Biochemist: The target is stage III sporulation protein D from an Acholeplasmataceae bacterium: MDYDIRLRVLKAAEIFLSDKSTVRGVAKQVDCSKSTVHKDLTERLPLLNQNLFLEVRNLLEYNKSIRHIRGGEATRRKFIRERQEKAE

The starting design is a 70-residue minibinder: QSELSPEQRRAFAKALGISERDLARMAPKKPSPKEIRRLLKKAMKSLEAMGASQQAADEIVILLIRFLRQ

Backbone model:
Amino acid sequence: MDYDIRLRVLKAAEIFLSDKSTVRGVAKQVDCSKSTVHKDLTERLPLLNQNLFLEVRNLLEYNKSIRHIRGGEATRRKFIRERQEKAE
Amino acid sequence: QSELSPEQRRAFAKALGISERDLARMAPKKPSPKEIRRLLKKAMKSLEAMGASQQAADEIVILLIRFLRQ
Repeated sequence: MDYDIRLRVLKAAEIFLSDKSTVRGVAKQVDCSKSTVHKDLTERLPLLNQNLFLEVRNLLEYNKSIRHIRGGEATRRKFIRERQEKAE
Repeated sequence: QSELSPEQRRAFAKALGISERDLARMAPKKPSPKEIRRLLKKAMKSLEAMGASQQAADEIVILLIRFLRQ
């Protein structure tokens, strides 16, 4: 895998996990399409680092599970912040 | 939180190929996105050349991204 692609994938993963973001949120921040970021996180990242991919997959599945809730993005951000405070 | 641990500073300096003093003197100057990309690519190649596993190199590079992003 090209070094430039590896860096893009790692950057997307770092932002996604550290900010507890969404694919759309990462895409906006790195100036890439949502489909590019989604492919980076779901297809390319497992080839680079399996442990990081498992963490990313868990957050992706969580984001998907709350999609049907009204204000799901705002609810997700609040809920994740509260879990982080408990873990500390 | 805003500062690197001694271990992180040593690891980052080694990966970037500069002294810890030079890393500390990377002042509040914020590198351009292009310069950040160049530094990270150089660090990734250097870590692999020193015998780091791909997983270990990627983990250090992620911490560098976090450091340089903030």

Where do they meet?

Structural biologist: Binder helices 3 and 4 cover a mostly helical target surface, where Tyr3, Leu7, Leu10 and Leu52 lie among the charged Asp4, Arg6, Lys11, Glu14 and Asp19. Every structure and outcome here comes from comparing computed models, not from measurement. Each round mutates the baseline, the best binder so far.

Biochemist: Binder Glu48 hydrogen-bonds to target Tyr3 and pairs with Arg6, while Asp58 contacts Arg6 and Leu10. Do E48T and D58E damage binding?

Structural biologist: They do; predicted binding suffers badly. No reliable pose emerges, so neither mutation can be singled out.

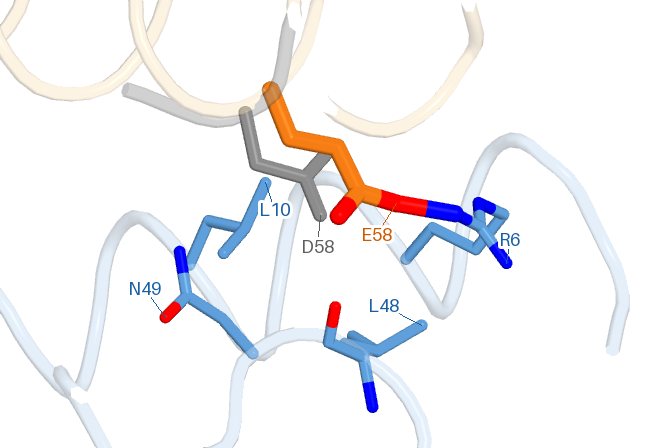
D58E near target Arg6 and Leu10, with the old side chain gray, the new one orange and target residues blue. Throughout, dashed lines are the polar contacts of just the one model drawn; the text follows the consensus of the predictions, so the two can differ.

Biochemist: Take D58N with I62V, where Ile62 rests on target Leu10, Glu14 and Leu52. Worth synthesizing for tighter binding?

Structural biologist: Likely yes; predicted binding improves, and this becomes the baseline. Val62 keeps those neighbors. Asn58 hydrogen-bonds to Arg6 and the backbone of target Leu48, plausibly because an amide can donate as well as accept.

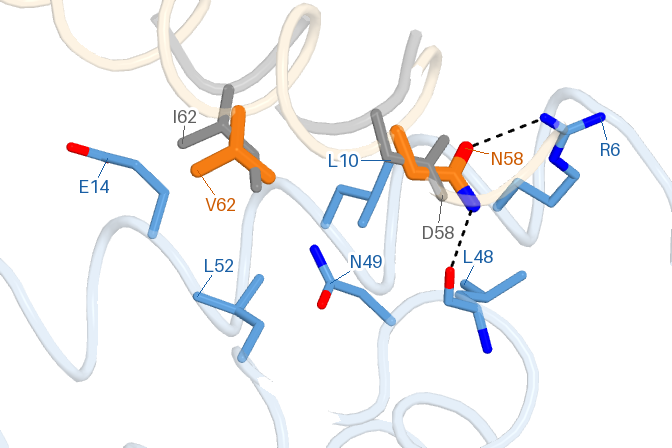
D58N and I62V near target Arg6, Leu10, Leu48 and Leu52.

Biochemist: Lys41 touches target Tyr3 and pairs with Asp4; Ile65 covers Leu10, Lys11 and Glu14. Is binding lost with K41R and I65V?

Structural biologist: Yes, predicted binding declines sharply. Arg41 keeps the salt bridge, but the shorter Val65 misses Leu10, a possible cause.

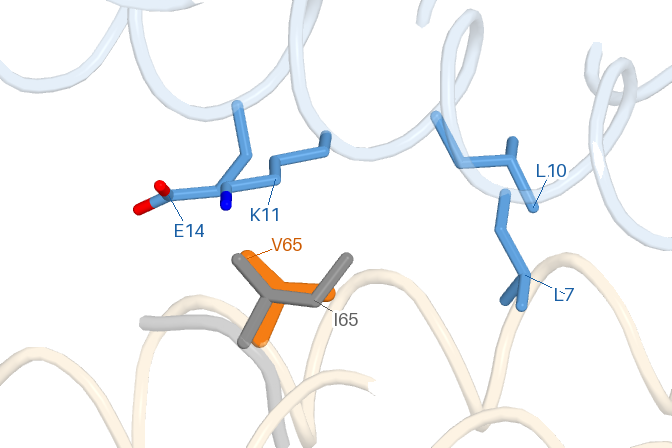
I65V near target Leu10, Lys11 and Glu14.

Biochemist: Arg37 leans on target Leu7, and Glu48 holds Tyr3 and Arg6. How would you classify R37M with E48Y?

Structural biologist: Neutral in the prediction, so the baseline stays. Met37 still meets Leu7. Tyr48 lies against Tyr3 and Arg6 and hydrogen-bonds to the latter, perhaps offsetting the lost salt bridge.

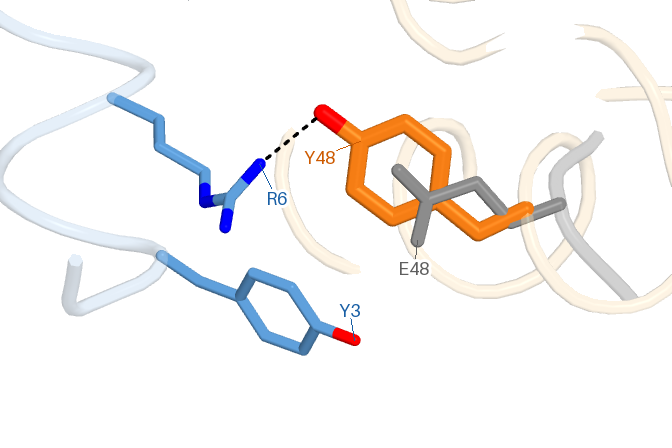
E48Y beside target Tyr3 and Arg6.

Biochemist: Gln55 grazes target Leu48, Asn49 and Gln50, and Asn58 bonds to Arg6 and Leu48. Do Q55A and N58D hurt?

Structural biologist: They do; modelled binding suffers. Asp58 regains the Arg6 salt bridge but loses the backbone hydrogen bond, which may matter more.

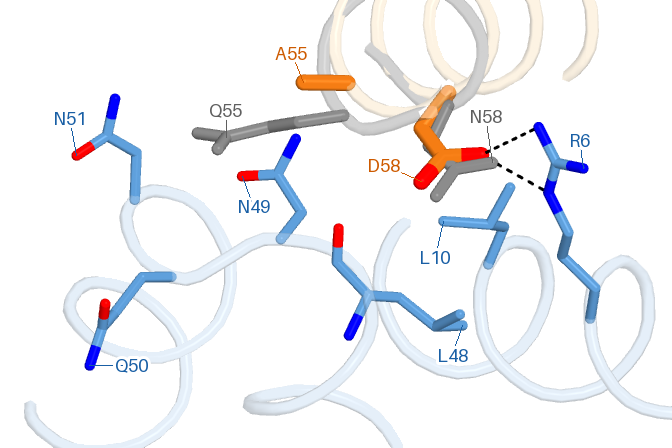
N58D and Q55A near target Arg6, Leu48 and Asn49.

Biochemist: Is Q55A worth making with K29R instead? Lys29, in helix 2, has no steady target contact.

Structural biologist: Probably not; predicted binding looks unchanged. Arg29 makes no lasting contact either, and Ala55 only brushes Leu48. That points to N58D as the previous round's liability.

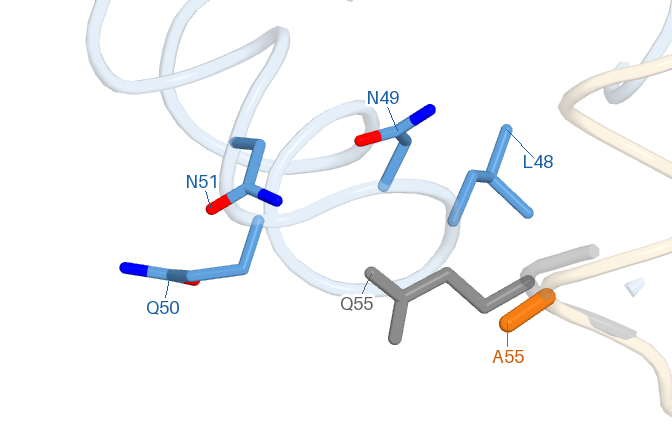
Q55A near target Leu48, Asn49 and Gln50.

Biochemist: Glu48 and Asn58 both engage target Arg6. Is binding lost with E48S and N58L?

Structural biologist: Yes, predicted binding falls steeply, with no trustworthy pose. Serine is short and leucine's side chain cannot hydrogen-bond, so Arg6 may be left unsatisfied.

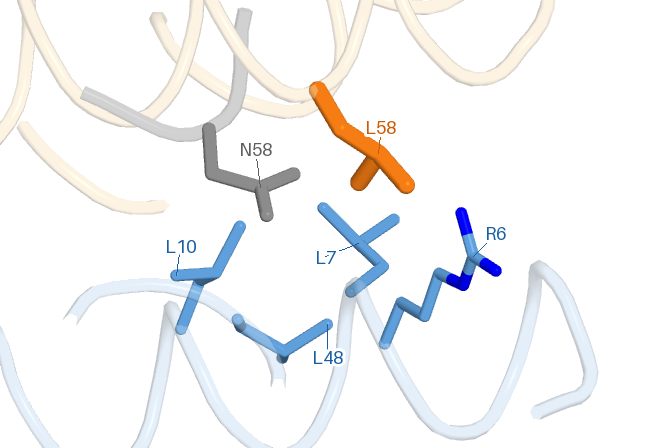
N58L near target Arg6, Leu10 and Leu48.

Biochemist: Met44 sits against target Tyr3, Arg6 and Leu7; Arg66 pairs with Glu14 and bonds to Ser18. Classify M44E with R66I.

Structural biologist: Strongly detrimental, as modelled, and the placement is uncertain. Putting a charge into hydrophobic packing could be costly, as could removing Glu14's partner.

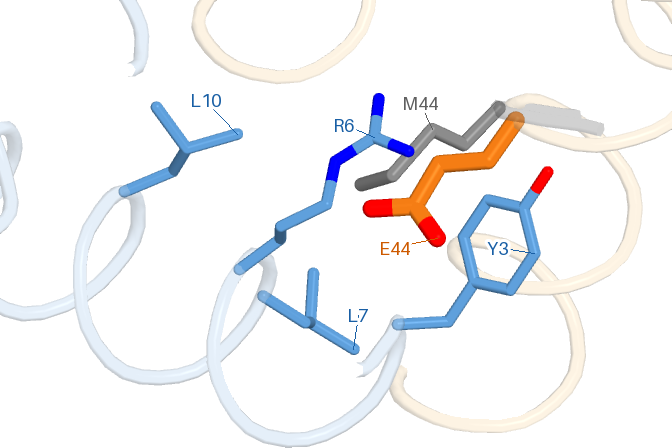
M44E laid onto the earlier design's pose, near target Tyr3, Arg6 and Leu7.

Biochemist: Met44 and Glu48 share target Tyr3 and Arg6. Does M44E with E48R damage binding?

Structural biologist: It does; predicted binding suffers severely, again without a dependable pose. Besides the suspect Glu44, Arg48 may repel Arg6.

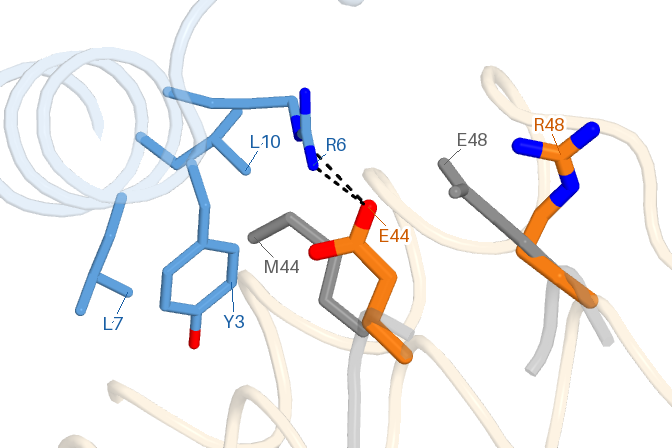
M44E and E48R near target Tyr3, Arg6 and Leu7.

Biochemist: Gln1 is in a loop with no steady contact, Lys41 pairs with target Asp4, and Glu59 skims Asn49 and Asn51. Are Q1N, K41R and E59M worth synthesizing together?

Structural biologist: Likely yes; predicted binding improves, and all three enter the baseline. Arg41 retains Asp4, Met59 reaches Leu52, and Gln55 gains a backbone hydrogen bond with Asn49, although Asn58 releases Arg6. The added hydrophobic contact may help, but the credit is shared.

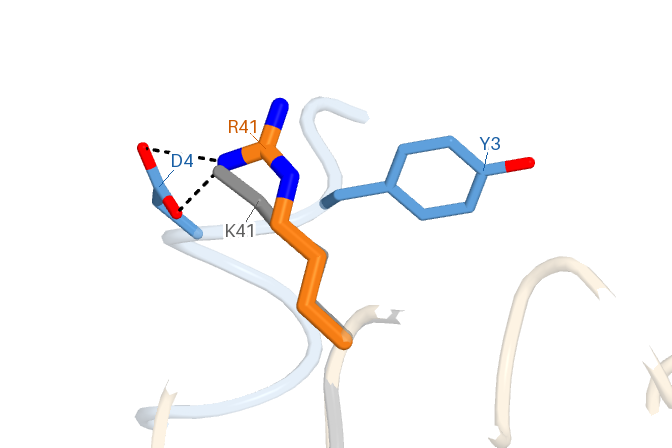
K41R beside target Tyr3 and Asp4.

Biochemist: Glu48 still holds target Tyr3 and Arg6, while Gln54 only grazes Arg6 and Leu48. Is binding lost with E48I and Q54N?

Structural biologist: Yes, predicted binding declines. Asn54 stays marginal, and Ile48 hardly reaches either partner, so the lost polar bonds are the likelier cause.

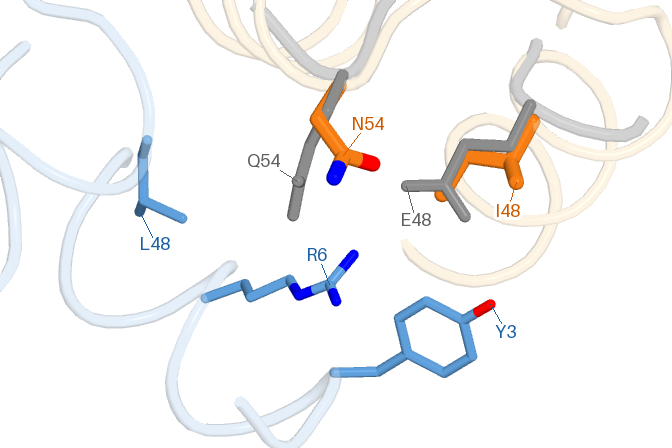
E48I and Q54N near target Tyr3, Arg6 and Leu48.

Biochemist: Arg37 now just brushes target Asp4 and Leu7, Gln54 is peripheral, and Ile65 covers Leu10, Lys11 and Glu14. Classify R37K, Q54I and I65T together.

Structural biologist: Heavily detrimental in the model. Lys37 and Ile54 remain marginal, while Thr65 keeps only Glu14. A small polar residue probably covers this patch poorly.

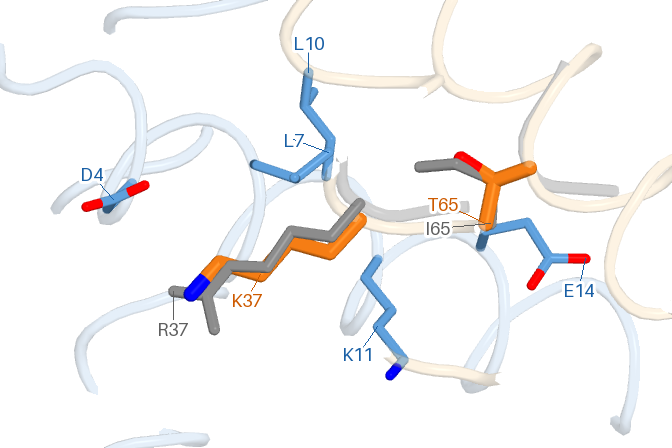
I65T and R37K near target Leu7, Leu10, Lys11 and Glu14.

Biochemist: Beside the marginal Arg37, Leu40 contacts target Leu7, and Arg66 lies against Glu14. Do R37S, L40I and R66E hurt?

Structural biologist: They do; predicted binding suffers greatly, with no credible pose. Repulsion between Glu66 and Glu14 is one untested explanation.

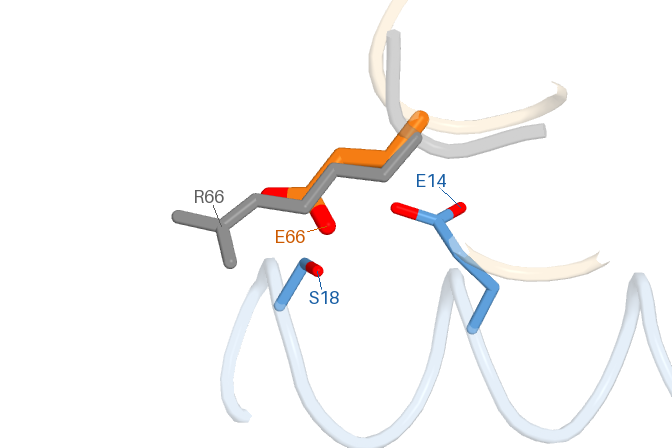
R66E laid onto the earlier design's pose, near target Glu14 and Ser18.

Biochemist: Neither Met26 in helix 2 nor Phe67 in helix 4 steadily touches the target. Is M26I with F67Y worth making?

Structural biologist: Likely yes; predicted binding improves, making this the baseline. Neither new residue makes steady contact, so the contacts don't explain the gain.

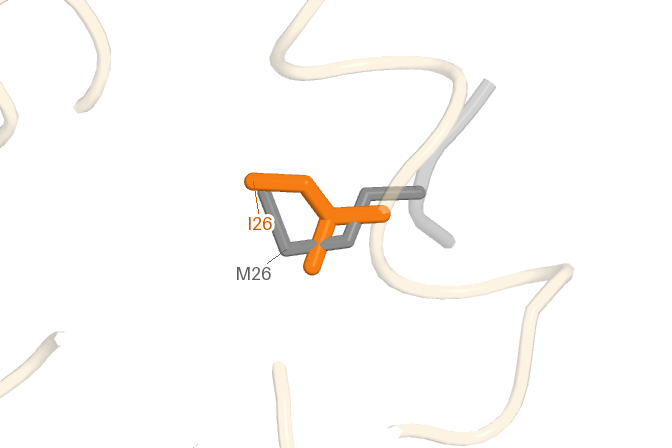
M26I, with no target residue close enough to draw.

Biochemist: Arg37 skims target Leu7, Met44 meets Tyr3, Arg6 and Leu7, and Ile65 covers Leu10, Lys11 and Glu14. Is binding lost with R37D, M44L and I65V?

Structural biologist: Yes, predicted binding declines. Asp37 pairs with Lys11 and Leu44 keeps methionine's neighbors, but Val65 misses Leu10. The contacts from Gln55 to Asn49 and Met59 to Leu52 also vanish, suggesting that helix 4 sits differently.

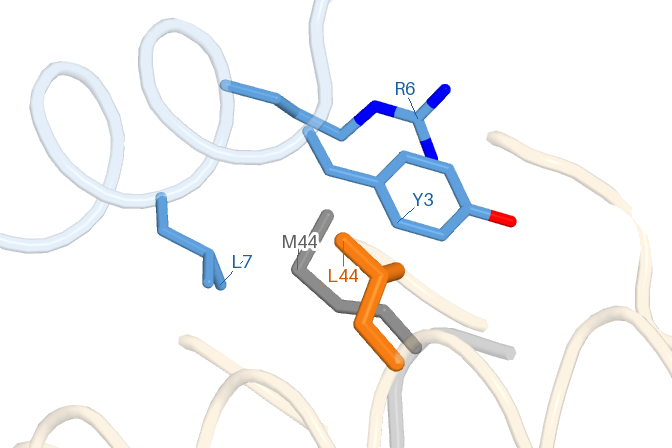
M44L against target Tyr3, Arg6 and Leu7.

Biochemist: Lys45 rests on target Tyr3, and Gln54 grazes Arg6 and Leu48. Classify K45H with Q54R.

Structural biologist: Predicted to be detrimental. His45 keeps Tyr3 and Arg54 only brushes Leu47 and Leu48, so the contacts offer no clear reason.

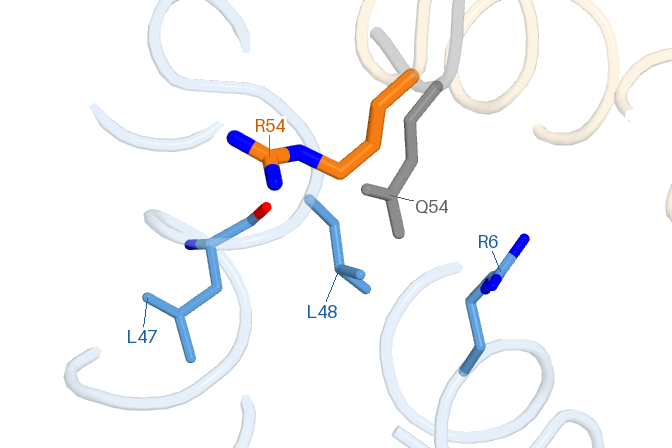
Q54R near target Arg6, Leu47 and Leu48.

Biochemist: Ile36 has no steady target contact, and Gln54 has only those light ones. Do I36F and Q54S damage binding?

Structural biologist: They do; modelled binding suffers. Phe36 makes no lasting contact and Ser54 just skims Leu48, which leaves the loss unexplained.

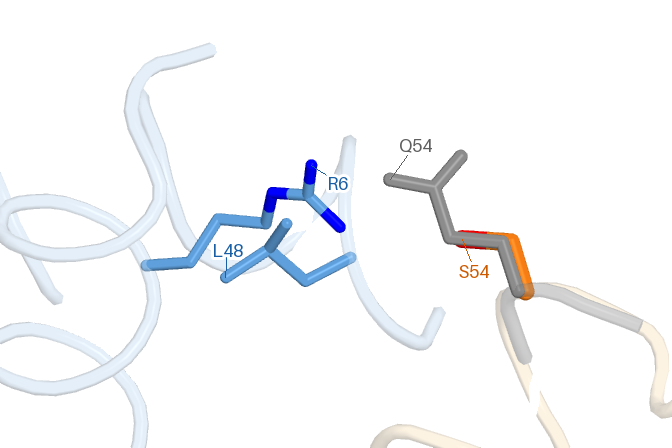
Q54S near target Arg6 and Leu48.

Biochemist: Are R37D and I65V worth making without M44L? Arg37 still skims target Leu7, and Ile65 covers Leu10, Lys11 and Glu14.

Structural biologist: No, that variant is predicted to bind far worse. Asp37 again pairs with Lys11, but Val65 keeps only Glu14, and the Asn49 contacts and Met59's hold on Leu52 disappear. The new salt bridge apparently cannot repay the lost packing. The milder decline with M44L suggests leucine is tolerated there.

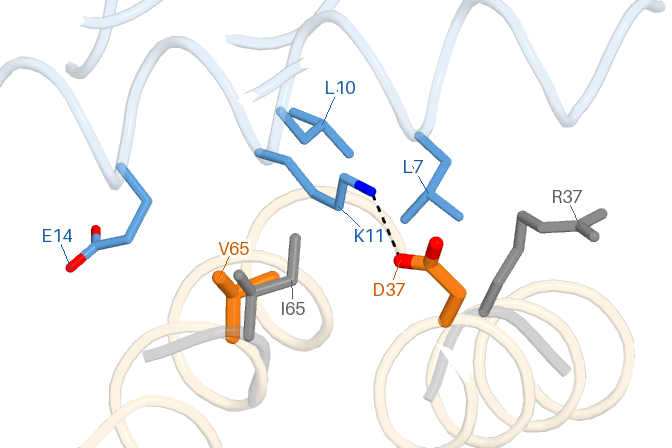
I65V and R37D near target Leu7, Leu10, Lys11 and Glu14.

Biochemist: Which design comes out best?

Structural biologist: The one carrying Q1N, M26I, K41R, D58N, E59M, I62V and F67Y. It is predicted to bind far better than the start, with a confidently modelled interface: NSELSPEQRRAFAKALGISERDLARIAPKKPSPKEIRRLLRKAMKSLEAMGASQQAANMIVVLLIRYLRQ

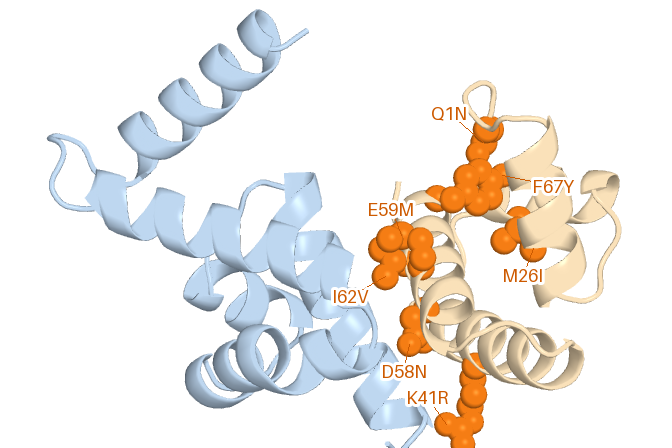
The final complex, with the target pale blue, the binder pale orange and side chains that differ from the start as orange spheres.

Biochemist: So what does this target want?

Structural biologist: The predictions favor a hydrophobic center: binder Leu40 and Met44 on target Leu7, Val61, Val62 and Ile65 on Leu10, and Met59 on Leu52. Around it, they favor complementary polar groups: Arg41 for Asp4, Glu48 for Tyr3 and Arg6, Arg69 for Glu14 and Asp19, and Asn58 for the target's Leu48 backbone. Lys45 also rests on Tyr3, Arg66 on Glu14 and Gln55 on Asn49. Tyrosine may be an acceptable alternative at binder position 48.

They disfavor shrinking Ile65, putting glutamate at 44, replacing Asn58 with aspartate or leucine, placing small, aliphatic or positive residues at 48, and giving up Arg66. These mutations all came in combinations, so each individual preference remains an inference.